Target, a bacterial YCII-related domain-containing protein: MQYVYVLKPARAEIALHRPTPAEEAVIEEHFRYQEELNRRGIVLLAGHTTLEDERAFALCVIEAPSEPVARDIMNKDPAVWQGIMTGELFPFRVTMMAEHALQS

Starting binder, a nanobody: EVQLVESGGGLVQPGGSLRLSCTASGMDGSVDFMGWYRQAPGNQRELAATIFNDGEIKYADSVKGRFTISRDKNTVYLQMNSLKPEDTAVYYCHLRYSGGTNPQKPYWGQGTQVTVSS

The site combined a helical stretch of the target, including Arg71, Asp72, Asn75, Lys76, Val80 and Trp81, with a strand running from Thr86 to Phe90. The nanobody's CDR1, CDR2 and framework met the helical part, while CDR3 reached the strand. Numbering is sequential along each chain, not by an antibody scheme. All structures and binding effects here were computed, not measured.

## Design 1

Pro103Ala, in CDR3, increased predicted affinity and was kept. Alanine lay against target Glu88, as proline had. Elsewhere, binder Asp32 gained a salt bridge to target Arg71 and a hydrogen bond to Asn75, and binder Ser98 bonded to Arg71. Removing the rigid proline may have let the loops settle differently.

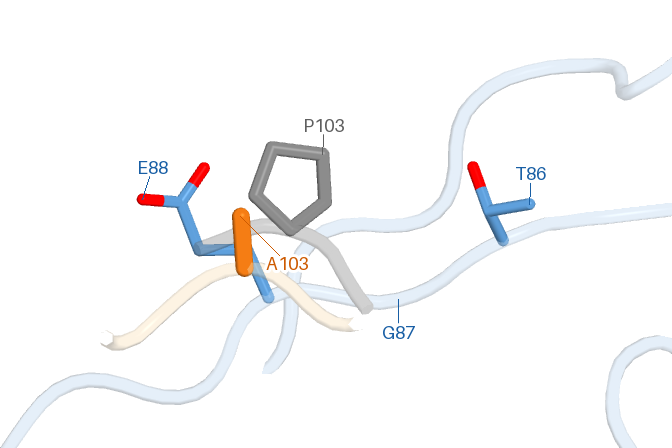
Pro103Ala beside target Thr86, Gly87 and Glu88, with the old side chain gray, the new one orange and the target blue. Throughout, dashed lines are the polar contacts of just the one model drawn; the discussion ignores those that don't recur across predictions.

## Design 2

Thr101Gly + Asn102Val, both in CDR3, was predicted to bind far more weakly and was dropped. No reliable pose emerged. Thr101 had only grazed target Arg71, but Asn102 had rested on Glu88, Leu89 and Phe90, pairing backbones with Leu89. Flexible glycine or branched valine could have disturbed that pairing.

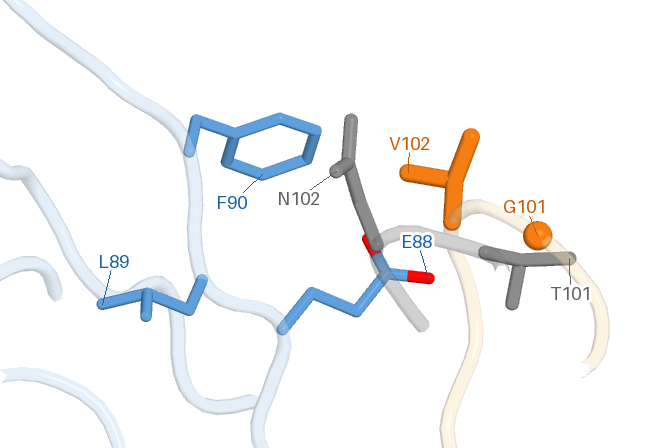
Thr101Gly + Asn102Val with target Glu88, Leu89 and Phe90.

## Design 3

With Arg96Gly + Asn102Phe, also in CDR3, predicted affinity fell sharply, and the pair was discarded. The binder could not be placed with confidence. Arg96 had hydrogen-bonded to the backbone of target Met85, which a glycine has no side chain to reach. Phenylalanine may also have been too bulky against the strand.

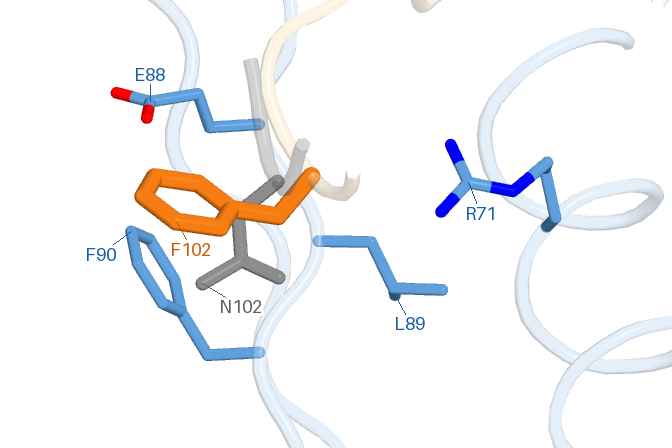
Asn102Phe with target Arg71, Glu88, Leu89 and Phe90.

## Design 4

Asp32Leu + Asp54Glu, in CDR1 and CDR2 respectively, was predicted to bind much more weakly and was set aside. Its pose was uncertain. Leucine could make neither Asp32's salt bridge to target Arg71 nor its hydrogen bond to Asn75. Glutamate kept the charge that had paired Asp54 with target Lys76, but on a longer side chain.

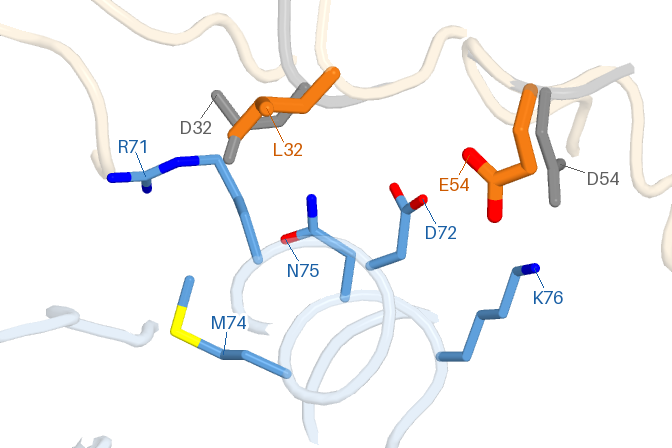
Asp32Leu + Asp54Glu laid onto the earlier design's pose, with target Arg71, Asp72, Met74, Asn75 and Lys76.

## Design 5

Phe33Val + Asp54Asn, again in CDR1 and CDR2, greatly decreased predicted affinity and was dropped. No dependable pose was found. Phe33 had covered target Asn75, Val80 and Trp81, probably too wide a surface for valine. Asparagine also removed the charge facing target Lys76, so either mutation could have been responsible.

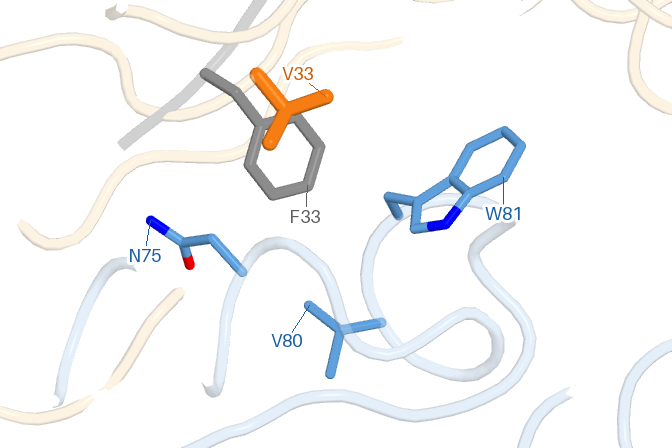
Phe33Val with target Asn75, Val80 and Trp81.

## Design 6

Lys58Ile + Thr101Asp, in CDR2 and CDR3, was predicted to bind more weakly and was not kept. Isoleucine still touched target Trp81, while Asp101 lost threonine's faint contact with Arg71. Two hydrogen bonds disappeared elsewhere, from binder Asp32 to target Asn75 and between the backbones of binder Asn102 and target Leu89.

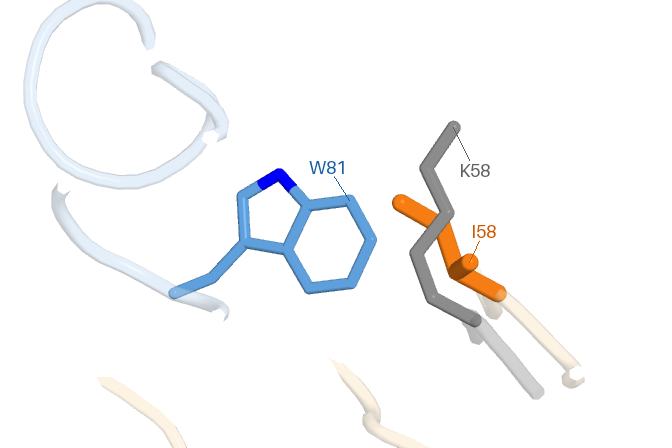
Lys58Ile with target Trp81.

## Design 7

Ser30Ile, in CDR1, was predicted to bind more tightly and became the best design so far. Serine had made no lasting contact, whereas isoleucine leaned on target Arg71, whose long stem offers a nonpolar surface. Binder Asp32 also gained a backbone hydrogen bond to target Asn75. These gains apparently outweighed binder Tyr37 losing its bond to target Gln82, and binder Asn102 losing its packing and backbone pairing with Leu89.

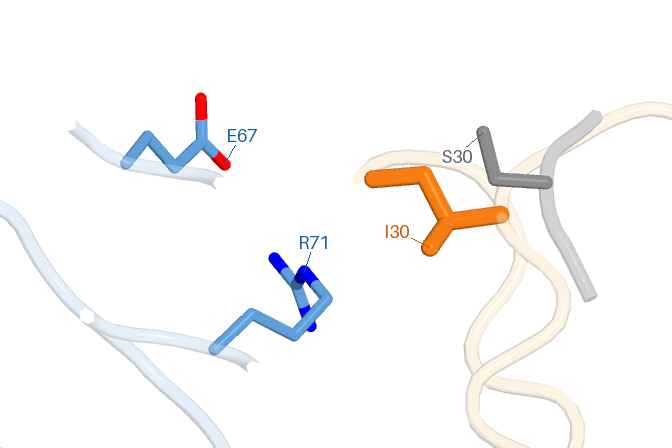
Ser30Ile with target Glu67 and Arg71.

## Design 8

Phe52Tyr, in CDR2, caused a large decrease in predicted affinity and was discarded. The modelled pose became unreliable. Phe52 had nestled against target Asn75, Lys76 and Trp81. Tyrosine adds only a hydroxyl, which suggests that this spot lacked room or a partner for a polar tip.

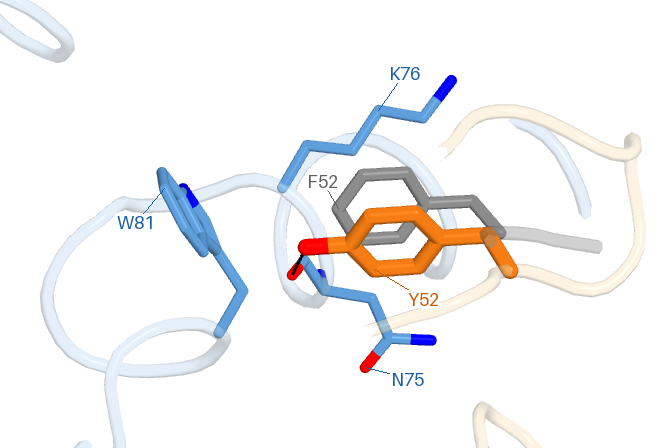
Phe52Tyr with target Asn75, Lys76 and Trp81.

## Design 9

For Ile30Arg + Thr101Val, in CDR1 and CDR3, predicted affinity decreased, so Design 7 stood. Arg30 still lay on target Arg71 and added a salt bridge to Asp72, but it brought two positive charges together. Val101 brushed target Arg71 instead of Glu88. Binder Asn102 regained its contacts with target Leu89, while binder Asp32 lost its backbone bond to Asn75. Repulsion may have contributed, though neither mutation was tried alone.

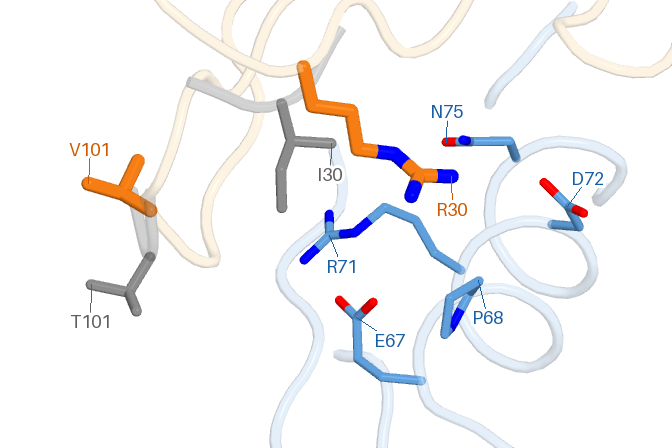
Ile30Arg + Thr101Val with target Glu67, Pro68, Arg71, Asp72 and Asn75.

## Design 10

Asp54Gly, in CDR2, was predicted to bind far more weakly and was dropped. It removed a like-charge approach to target Asp72, but also the salt bridge to Lys76, and binder Asp32 lost its backbone bond to Asn75. New contacts from binder Tyr37 to target Gln82 and Gly83, and from binder Pro106 to Thr86, did not compensate. The bridge was probably worth more than the repulsion cost.

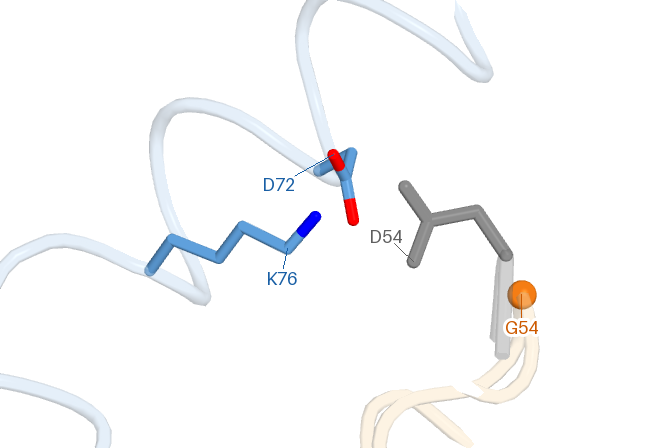
Asp54Gly with target Asp72 and Lys76.

## Design 11

Predicted affinity dropped steeply with Asp32Thr, in CDR1, which was not kept. There was no trustworthy pose. Threonine can hydrogen-bond, but it lacks the charge that had tied Asp32 to target Arg71, and its branched shape may have fitted poorly against Asn75.

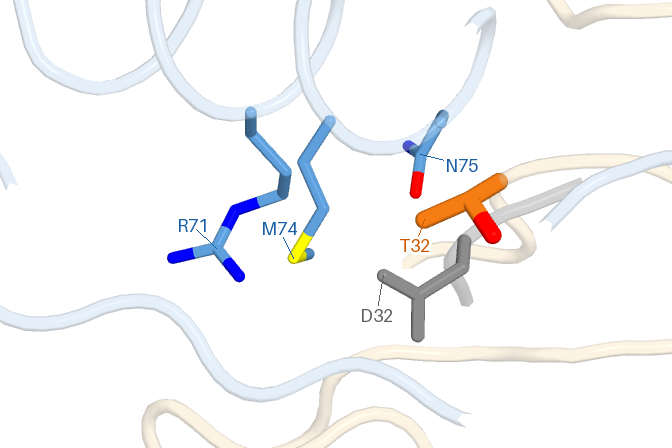
Asp32Thr with target Arg71, Met74 and Asn75.

## Design 12

Asn53Thr + Ile57Ala, both in CDR2, increased predicted affinity and was carried forward. Neither new residue touched the target steadily, and of the old pair only Asn53 had grazed Asp72. Elsewhere, binder Leu47 met target Gln82 and binder Thr50 met Trp81, while binder Arg96 lost a bond to the Val80 backbone. The effect seemed indirect, and the contacts did not clearly explain it.

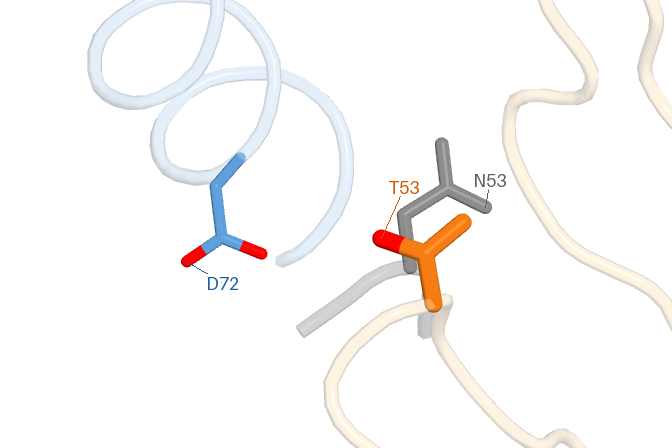
Asn53Thr with target Asp72.

## Design 13

Arg96Leu + Ser98Thr, in CDR3, was predicted to bind more tightly and became the best design so far. Leu96 gave up arginine's bond to the target Met85 backbone and only skimmed Val80 and Thr86. Thr98 turned serine's slight contact with target Arg71 into a hydrogen bond. Binder Asn102 gained a bond to target Glu88, while binder Ala103 stopped packing there. Arg96 was therefore replaceable in this setting, although the credit could not be divided.

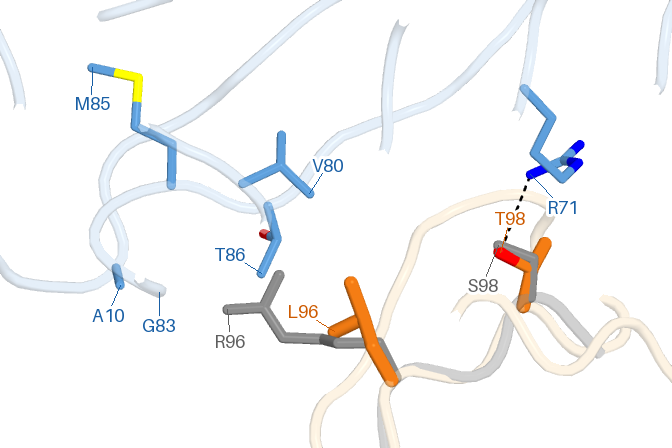
Arg96Leu + Ser98Thr with target Ala10, Arg71, Val80, Gly83, Met85 and Thr86.

## Design 14

Asp32His, in CDR1, lowered predicted affinity greatly and was discarded. Histidine touched target Arg71 and still hydrogen-bonded to Asn75, but the salt bridge and backbone bond were gone. Binder Ile30 and Thr98 lost Arg71, and Phe33 lost Asn75, although Tyr37 bonded to target Gln82. The small acid had apparently organized its neighbors' contacts too.

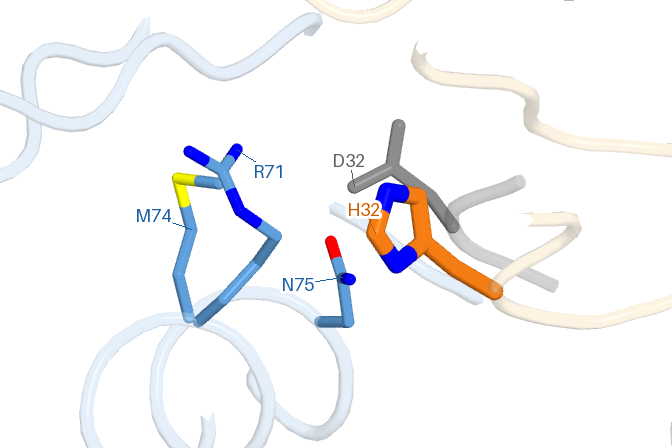
Asp32His with target Arg71, Met74 and Asn75.

## Design 15

Asp32Tyr + Ala103Asn, in CDR1 and CDR3, was predicted to bind much more weakly and was set aside. Tyrosine lay on target Arg71 and Asn75 without aspartate's polar bonds, and Asn103 packed against Glu88. Binder Ile30, Phe33 and Thr98 lost the same contacts as with histidine, pointing to position 32 as the likelier cause. New bonds from binder Asn102 and Gln104 to target Arg71 did not make up the loss.

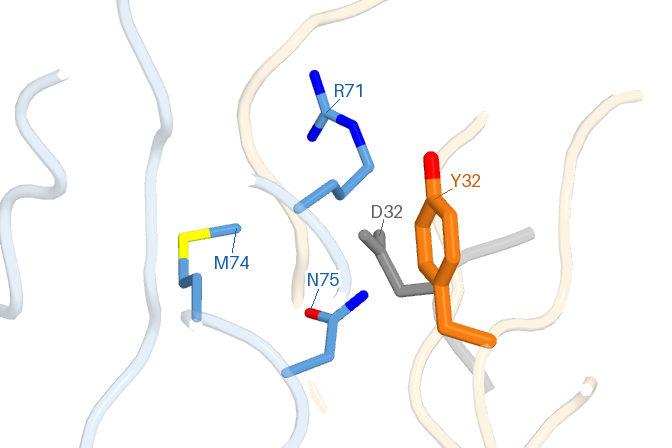
Asp32Tyr with target Arg71, Met74 and Asn75.

## Design 16

Tyr97Leu + Thr101Asp, in CDR3, left predicted affinity about unchanged and was not adopted. Position 97 made no steady contact with either side chain, and position 101 still just brushed target Glu88. Binder Asn102 lost its hold on Glu88 at little apparent cost. This tolerance of Asp101 hinted that Lys58Ile had weakened Design 6, although the backgrounds differed.

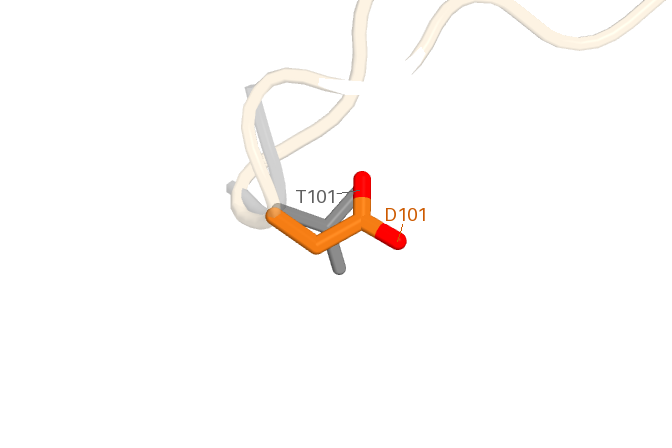
Thr101Asp, with no target residue close enough to be drawn.

## Design 17

Ala103Glu, in CDR3, made essentially no difference to predicted affinity, and alanine stayed. Alanine had lightly touched target Gly87 and Glu88. Glutamate packed against Glu88 but placed like charges together, and the two effects may have cancelled.

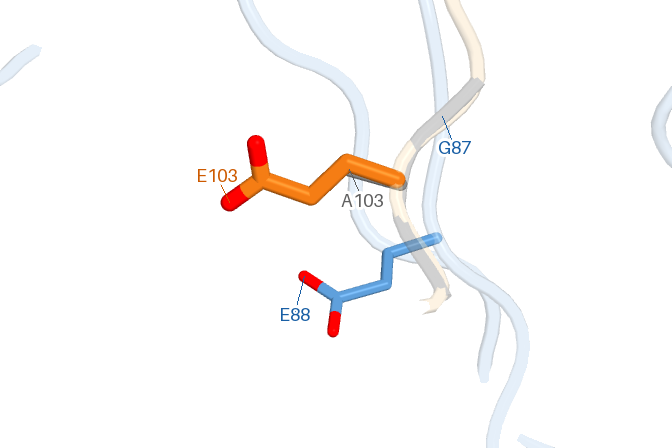
Ala103Glu with target Gly87 and Glu88.

## The final design and the target's preferences

Design 13 was the best overall, carrying Ser30Ile + Asn53Thr + Ile57Ala + Arg96Leu + Ser98Thr + Pro103Ala. It had a confidently modelled interface and was predicted to bind far more tightly than the start.

Final binder: EVQLVESGGGLVQPGGSLRLSCTASGMDGIVDFMGWYRQAPGNQRELAATIFTDGEAKYADSVKGRFTISRDKNTVYLQMNSLKPEDTAVYYCHLLYTGGTNAQKPYWGQGTQVTVSS

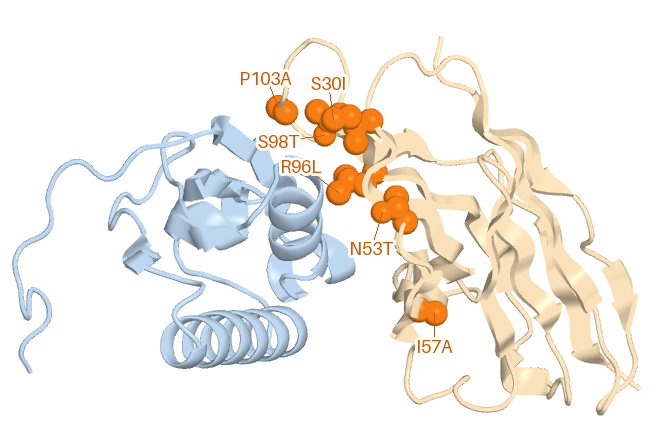
The final complex, with the target pale blue, the binder pale orange and the side chains that differ from the start as orange spheres.

The predictions favored a binder built around the target's helical patch. Target Arg71 and Asn75 were best served by aspartate at binder position 32, flanked by nonpolar Ile30 and hydrogen-bonding Thr98. Target Lys76 paired with the binder's acidic Asp54 and Glu56. Binder Phe33 and Phe52 covered Asn75 and Trp81, with Leu47 and Lys58 also against the tryptophan. Along the strand, binder Asn102 and Gln104 supplied hydrogen bonds to target Gly87, Glu88 and Leu89, and alanine or glutamate suited position 103. Glu56, Leu47 and Gln104 were never mutated, so their roles rested on modelled contacts alone.

The predictions argued most clearly against replacing Asp32, removing the Asp54 side chain or adding a hydroxyl to Phe52. Arginine at 30, valine at 33, isoleucine at 58 and hydrophobic residues at 102 were also disfavored, but only in paired mutations.